# Fitting a minibinder to a fungal YjgF-like protein

The target is a YjgF-like protein from the Leotiomyceta, or possibly one domain of it. The binder is a 69-residue miniprotein.

Target sequence: MASKNSQPYAFNPAGVSPPPPTYKHVAVTPLLPTSKLITLAGQIGVDSTGSFVSQTIKGQAPQAYANIKACLAAAGATPRDIVHVRHYIVKETGDPETDRLGVVDRGWGEAWMEFMDREAQGHRPPDTVVGVASLAKKAILYECEVSAIVH

Starting design: SITIDIKLPGNESAYEEMHEAAFEVVDAATEANFKIDVDAVQEGKDTVLVIDLSKNGKLVVRVRIIIEQ

Computed backbone of the complex, before any changes:
């Protein structure tokens, strides 16, 4: 029986082709009278001073995730409570080695899995991955947006 | 590792019952700090939700919630 302490779980249904290991197709959580939807602005690879921690997607992603954790904590949530994710990856970084790779192959996925294994008991909420021409500033190569539900 | 089967009759409330049973398992596993991996598979006519609970990279418990058709 789902309760105020329930957290989402994610799974792949039978009959839908398996996704890569970074997400599951479906997340389920109850909606109770006490439930709160928590939405975050997209988070990027800047530290608490506003300085970019890296000039690479692979280097920016872990800081974006640390910022997600901090935002969730301020709202009374953890990464275990995430129900949906969007990853935005700049296609043209200016590094030829990176730019010839598909957006899913640029190192952020491994960082995401490590983060969710460490912080969320291996939780794999459903996501969308989008390659983009640019983000809000030229230095931003990676952005991650999540929503969560707590009860 | 231990495998636990929970069998549900395949009636119109079966999916609701499956997810309710899944929350009981997942809530307990969350409290006990397991790594939780969930998937649905088809075994013949039966839909099976498989919940794998791991610690230190090793499977400890597999719970199978089976909708028997």
């Amino acid at each position: 029986m789902a309760s105020k302490n329930s957290q989402p779980y994610a799974f792949n249904p039978a009959g839908v082709s398996p996704p890569p290991p970074t997400y599951k197709h479906v997340a389920v959580t109850p909606l109770l009278p006490t439930s709160k939807l928590i939405t975050l602005a997209g988070q990027i690879g800047v530290d608490s001073t506003g300085s970019f921690v890296s000039q690479t997607i692979k280097g920016q992603a872990p800081q974006a995730y640390a910022n997600i954790k901090a935002c969730l904590a301020a709202a009374g949530a953890t990464p275990r409570d995430i129900v949906h994710v969007r990853h935005y990856i700049v296609k043209e970084t200016g590094d030829p080695e990176t730019d010839r790779l598909g957006v899913v192959d640029r190192g952020w996925g491994e960082a995401w899995m490590e983060f969710m294994d460490r912080e969320a008991q291996g939780h794999r909420p459903p996501d969308t991955v989008v390659g983009v021409a640019s983000l809000a500033k030229k230095a931003i190569l990676y952005e991650c947006e999540v929503s969560a539900i707590v009860h | 590792s231990i495998t636990i089967d929970i069998k549900l009759p395949g009636n119109e409330s079966a999916y609701e019952e499956m997810h309710e049973a899944a929350f009981e398992v997942v809530d307990a596993a969350t409290e006990a700090n397991f790594k939780i991996d969930v998937d649905a598979v088809q075994e013949g006519k039966d839909t099976v939700l498989v919940i794998d609970l791991s610690k230190n990279g090793k499977l400890v418990v597999r719970v199978r919630i089976i909708i028997e058709q």

The binder presents its first helix and second strand to the target. On the helix, His19, Ala22, Phe23 and Val26 gather around the target's Tyr9, while Glu20 and Glu24 reach the target's N-terminus. The strand runs from Lys35, near the target's Asp117 and Gln121, past Asp37 and Asp39, which pair with the target's Lys24, to Ala40, which rests on the target's Phe11 and Pro13.

All structures and binding changes described here come from computational prediction, not from observation. Each trial edits the best design so far, called the baseline, and is compared with it.

## Trial 1: Val38Trp

With Val38Trp in the second strand, predicted affinity falls sharply. The valine lies against the target's Tyr9 and Phe11, and its backbone hydrogen-bonds to the target's Lys24. The variant cannot be placed reliably on the target, so its contacts are unknown. The indole is probably too large for the space beside the two rings. The starting design remains the baseline.

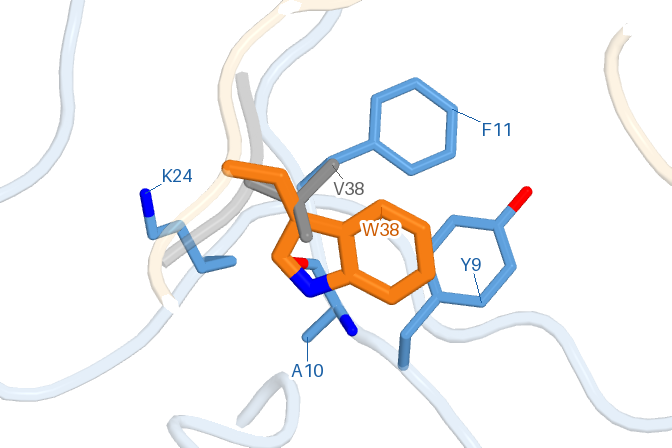
Val38Trp, laid onto the baseline's pose, near target Tyr9, Phe11 and Lys24, with the old side chain gray, the new one orange and target residues blue. Dashes in these pictures mark polar contacts in a single prediction; the text follows the consensus of the predictions, so the two can differ.

## Trial 2: Lys35Ser

The Lys35Ser variant is predicted to bind worse. At the start of the second strand, the lysine forms a salt bridge with the target's Asp117 and lies along its Gln121 and Gly122. Serine only grazes Gln121, and binder Glu20 and Thr30 each lose a hydrogen bond. The lysine's charge and reach appear to outweigh any repulsion from the target's nearby Arg124, and it stays.

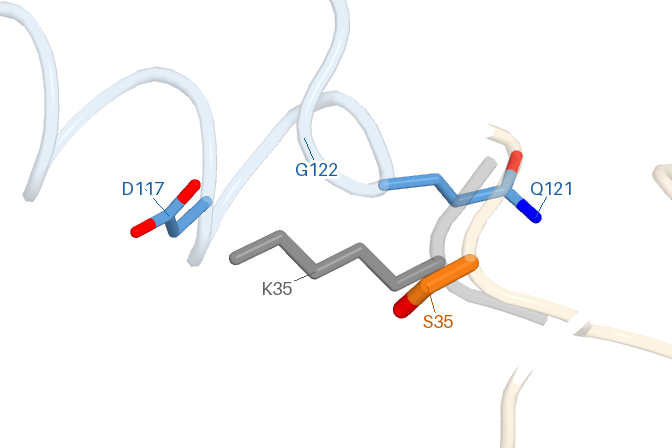
Lys35Ser with target Asp117, Gln121 and Gly122.

## Trial 3: Asp39Glu

Lengthening a strand side chain through Asp39Glu decreases predicted affinity. Aspartate forms a salt bridge with the target's Lys24 and hydrogen-bonds to both the side chain and backbone of its Asn12. Glutamate keeps the salt bridge and the side-chain bond but loses the bond to the backbone. Charge alone seems insufficient, since the extra methylene may carry the carboxylate out of position. The edit is dropped.

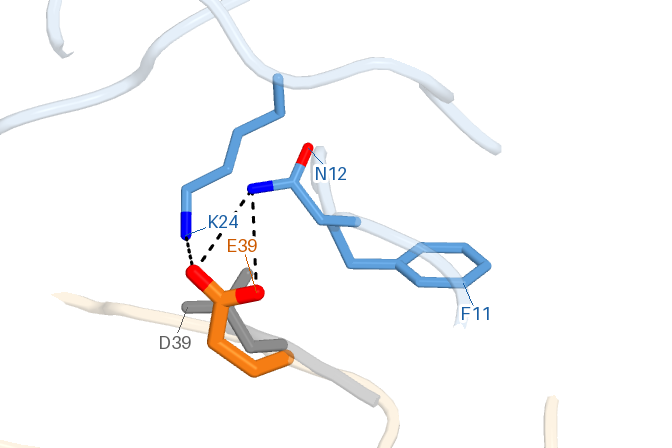
Asp39Glu beside target Phe11, Asn12 and Lys24.

## Trial 4: Phe23Tyr and Phe34Asn

Together, Phe23Tyr in the helix and Phe34Asn in the following loop lower predicted affinity greatly. Tyrosine keeps the phenylalanine's packing against the target's Tyr9, Val28, Thr29 and Pro30, but no longer touches its Ala2. Asparagine preserves the backbone hydrogen bond to the target's Gln121.

Along the helix, binder Glu20 and Glu24 lose hydrogen bonds to the target's first residues, while Asp27 and Thr30 gain contacts a little further along that chain. The loss cannot be assigned to either edit, and neither is kept.

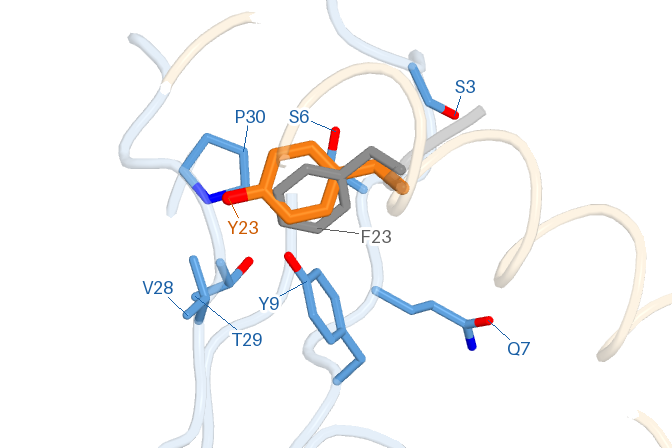
Phe23Tyr among target Tyr9, Val28, Thr29 and Pro30.

## Trial 5: Phe23His and Thr30Ile

Predicted affinity rises when Phe23His and Thr30Ile are made together in the helix. Histidine still fits against the target's Tyr9, Val28 and Pro30. It gives up contact with the target's Ala2 and Thr29, but touches Ser6 and hydrogen-bonds to the backbone of Gln7, a bond that a phenyl ring cannot make. Isoleucine trades the threonine's hydrogen bond to the target's Arg80 for packing against that residue and Gln7.

Binder Asp27 also gains a bond to the Gln7 backbone, while Glu20 lets go of the target's N-terminus. A closer hold around Gln7 plausibly explains the gain, though the two edits' shares are unknown. Both enter the baseline.

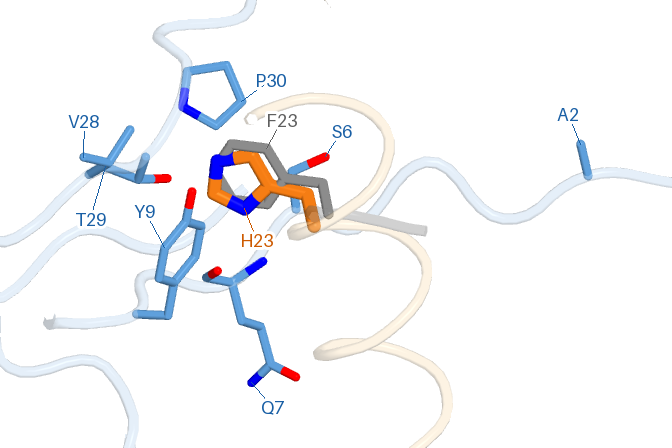
Phe23His with target Ser6, Gln7, Tyr9, Val28 and Pro30.

## Trial 6: Lys35Met and Ile36Ser

Combining the strand edits Lys35Met and Ile36Ser gives a design predicted to bind much worse. Methionine reaches the target's Asp117 and Gln121 but has no charge for a salt bridge. Serine loses the backbone-to-backbone hydrogen bond that Ile36 makes with Gln121, and binder Asp39 loses its bond to the target's Asn12 backbone. The missing salt bridge echoes trial 2, but either edit could contribute. Both are discarded.

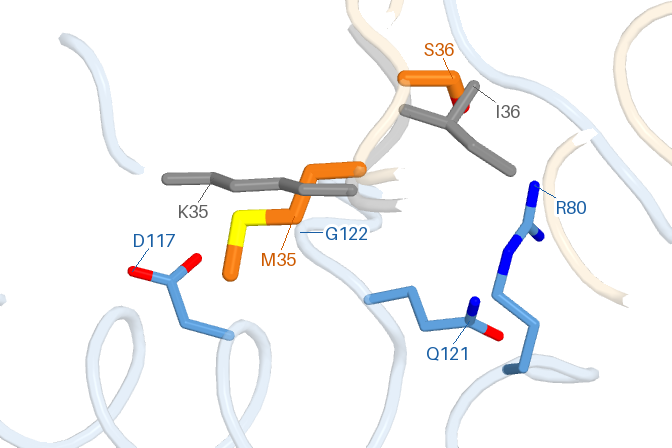
Lys35Met and Ile36Ser near target Arg80, Asp117, Gln121 and Gly122.

## Trial 7: Asp39Asn

Asp39Asn brings a large decrease in predicted affinity. Asparagine has nearly the shape of aspartate and still hydrogen-bonds to the target's Asn12 and Lys24, but both the salt bridge and the bond to the Asn12 backbone disappear. Read alongside the glutamate variant, this suggests that the site needs a negative charge and a short side chain together. Asp39 stays.

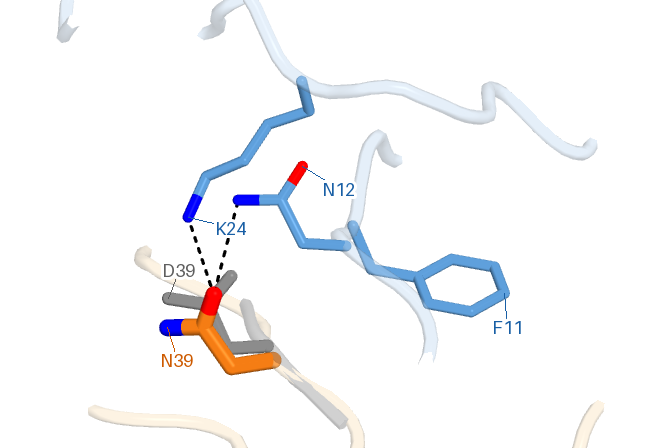
Asp39Asn beside target Phe11, Asn12 and Lys24.

## Trial 8: Val38Gln

The design carrying Val38Gln is predicted to bind far worse. As with tryptophan, no dependable binding arrangement emerges. Glutamine would bring a longer, polar side chain to where valine meets the target's Tyr9 and Phe11. Both replacements are larger than valine and lack its strand-favoring β-branch, so a compact, branched residue seems to suit this spot. The baseline is unchanged.

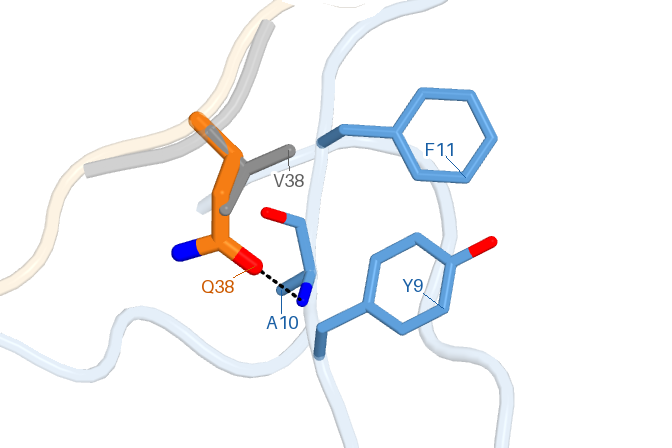
Val38Gln near target Tyr9, Ala10 and Phe11.

## Trial 9: Ala40Glu

With Ala40Glu, further along the strand, predicted affinity increases. Glutamate preserves the alanine's packing against the target's Phe11 and Pro13 and its backbone pairing with Asn12. It adds hydrogen bonds to the backbone of the target's Ala14, through both its own backbone and its side chain. No salt bridge appears, so the gain probably comes from fastening a longer stretch of the target's loop. Glu40 joins His23 and Ile30 in the baseline.

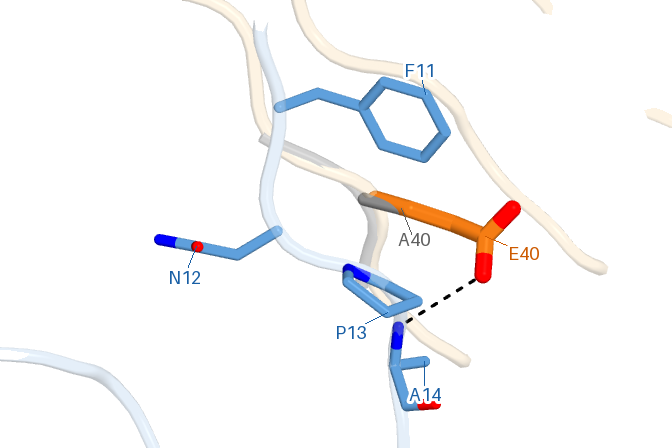
Ala40Glu along target Phe11, Asn12, Pro13 and Ala14.

## Trial 10: Ala22Arg and Asp39Ser

Predicted affinity drops steeply with Ala22Arg in the helix and Asp39Ser in the strand. The model finds no convincing placement for this variant. Arginine may crowd the target's Tyr9, against which the small alanine sits, and serine cannot form the aspartate's salt bridge with the target's Lys24. Either change could be responsible, and neither is carried forward.

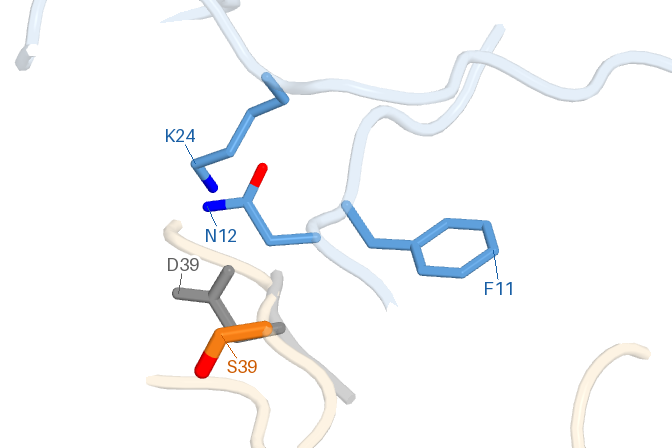
Asp39Ser near target Phe11, Asn12 and Lys24.

## Trial 11: Phe34Leu

In the binder's loop, Phe34Leu lowers predicted affinity. Both residues hydrogen-bond to the target's Gln121 through their backbone, and binder His19 even gains contact with the target's Val28, so the contacts do not explain the decline. The aromatic ring may help shape the binder's own loop, and it is retained.

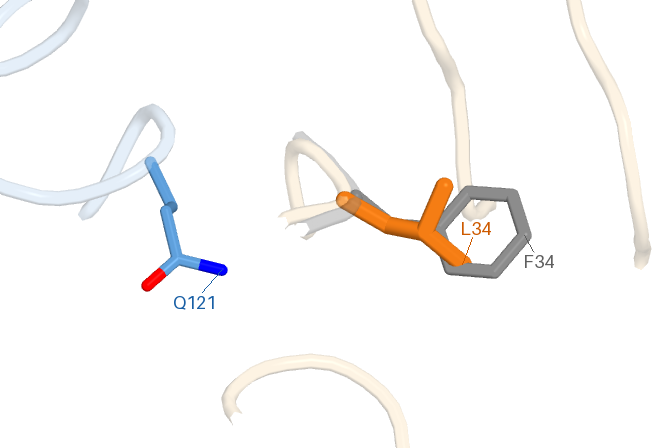
Phe34Leu next to target Gln121.

## Trial 12: Ile36Tyr and Asp39Tyr

Placing two tyrosines in the strand, Ile36Tyr and Asp39Tyr, makes predicted affinity fall a long way. Tyr36 hydrogen-bonds to the target's Arg80, but the backbone pairing with its Gln121 is gone, as is binder Ile30's packing against Arg80. Tyr39 only brushes the target's Phe11 and Asn12, making none of the aspartate's polar bonds. The strand appears loosened at both sites, though the effects cannot be separated. The baseline stands.

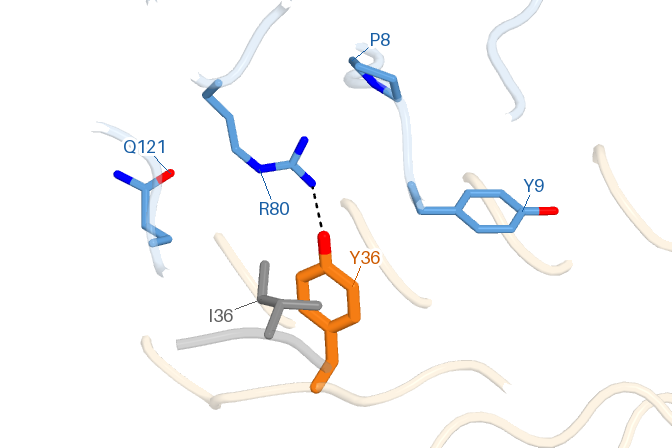
Ile36Tyr with target Pro8, Tyr9, Arg80 and Gln121.

## Trial 13: His19Phe

After the helix edit His19Phe, the design is predicted to bind much worse. Histidine touches the target's Phe11 and hydrogen-bonds to its Tyr9. Phenylalanine keeps the Phe11 contact and adds one with the target's Val28, but its ring has no polar atom to offer Tyr9. The hydrogen bond appears to be worth more than the extra nonpolar contact, and His19 remains.

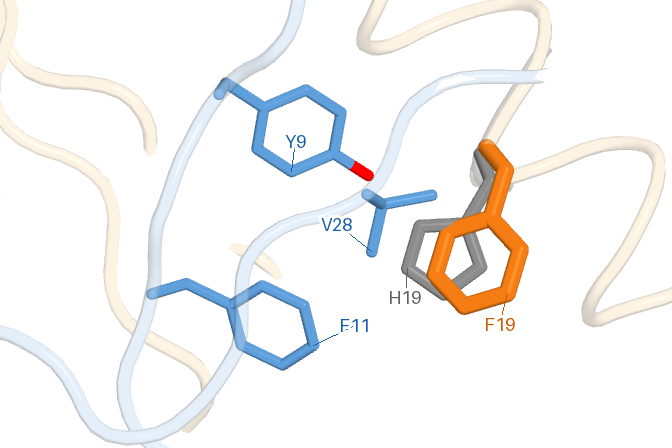
His19Phe among target Tyr9, Phe11 and Val28.

## Trial 14: Asn33Tyr

Predicted affinity decreases with Asn33Tyr in the binder's loop. Both side chains make only glancing contact with the target's Gln121, so the larger ring gains nothing there. Some distance away, binder Asp39 loses its hydrogen bond to the target's Asn12 backbone. That might reflect a small shift of the strand, but the local contacts offer no explanation. The edit is set aside.

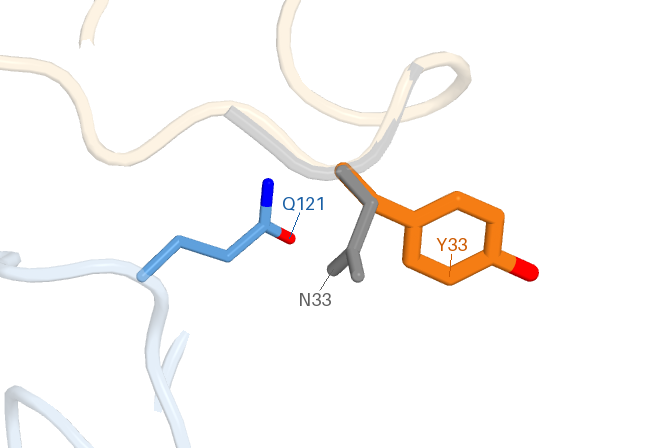
Asn33Tyr next to target Gln121.

## Trial 15: Ile36Val

Trimming one carbon from the strand with Ile36Val leaves a design predicted to bind worse. Valine keeps the backbone pairing with the target's Gln121, and binder Ile30 gains contact with that residue, so no lost contact accounts for the result. Isoleucine may fill the space within the binder better and so steady the strand. It stays in place.

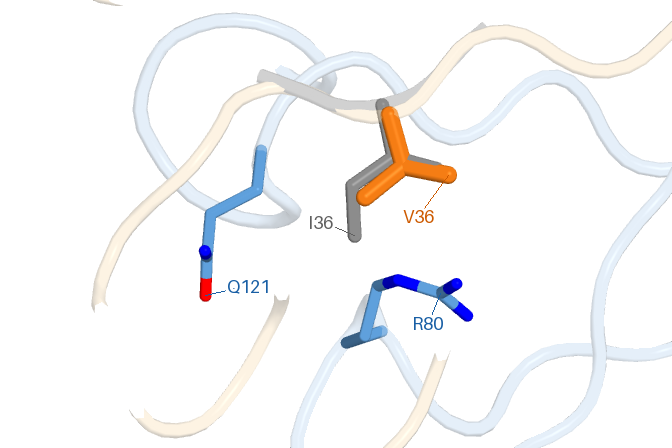
Ile36Val near target Arg80 and Gln121.

## Trial 16: Val26Leu

Val26Leu, in the helix, causes a large fall in predicted affinity. Leucine rests against the target's Tyr9 just as valine does, but neighboring binder Asp27 loses its hydrogen bonds to the backbone of the target's Ser6 and Gln7. The longer side chain probably nudges that segment away from the helix. Val26 is kept.

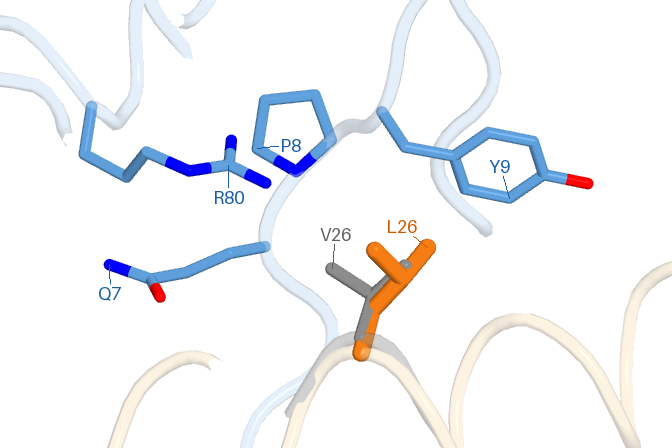
Val26Leu with target Gln7, Pro8, Tyr9 and Arg80.

## Trial 17: Ala22Glu and Asn33His

With Ala22Glu in the helix and Asn33His in the loop, predicted affinity is far lower. The variant has no trustworthy modelled position on the target. Ala22 sits directly against the target's Tyr9, whereas Asn33 hardly meets the target, which makes the bulky, charged glutamate the likelier cause. No variant isolates it, however, and both edits are dropped.

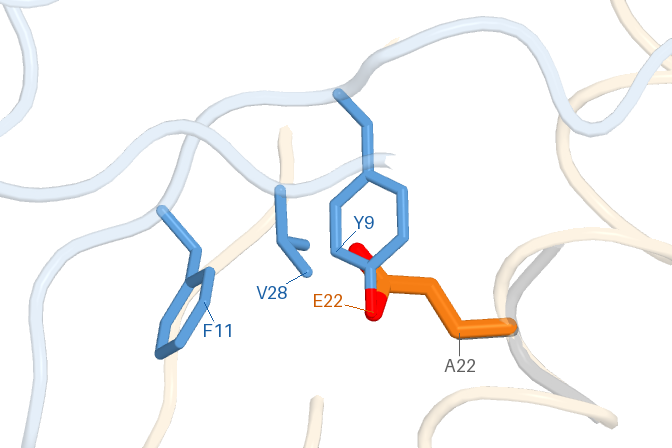
Ala22Glu, laid onto the baseline's pose, near target Tyr9, Phe11 and Val28.

## The resulting design

The best design overall comes from trial 9 and carries Phe23His, Thr30Ile and Ala40Glu. It is predicted to bind far better than the starting design, and its interface is modelled with confidence.

Final sequence: SITIDIKLPGNESAYEEMHEAAHEVVDAAIEANFKIDVDEVQEGKDTVLVIDLSKNGKLVVRVRIIIEQ

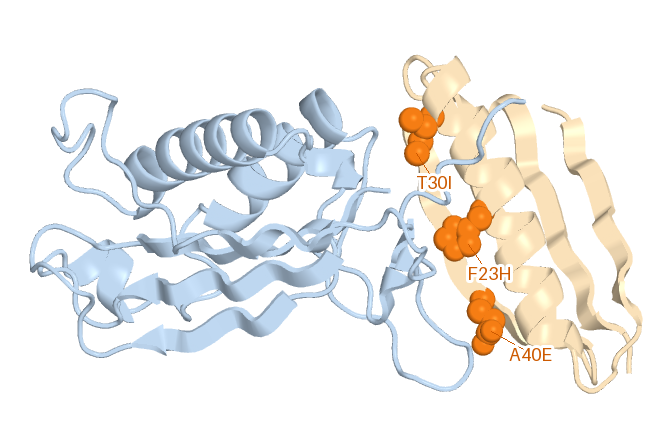
The whole final complex, with the target pale blue, the binder pale orange and the side chains that differ from the start as orange spheres.

## What this target wants from a binder

Around the target's Tyr9 and Phe11, the predictions favor a close fit: valine at binder positions 26 and 38, and histidine at 19 to hydrogen-bond with Tyr9. Alanine looks safest at 22, although it is only ever replaced alongside another edit.

They also favor hydrogen bonds to the backbone of the target's N-terminal loops. Binder His23 and Asp27 hold the stretch at Ser6 and Gln7, with Ile30 packing beside them, while Glu40 extends the hold to the target's Ala14. His23 and Ile30 are supported only as a pair.

Along the strand, the predictions favor lysine at binder position 35, facing the target's Asp117, and the short, charged aspartate at 39, between the target's Asn12 and Lys24. Binder Asn33, Phe34 and Ile36 are best retained near the target's Gln121, for reasons the contacts leave unclear.

The changes to avoid, on these predictions, are added bulk against the target's Tyr9, removal of either of those two salt bridges, and exchange of His19's hydrogen bond for nonpolar contact. Even conservative replacements can lower predicted affinity on this surface.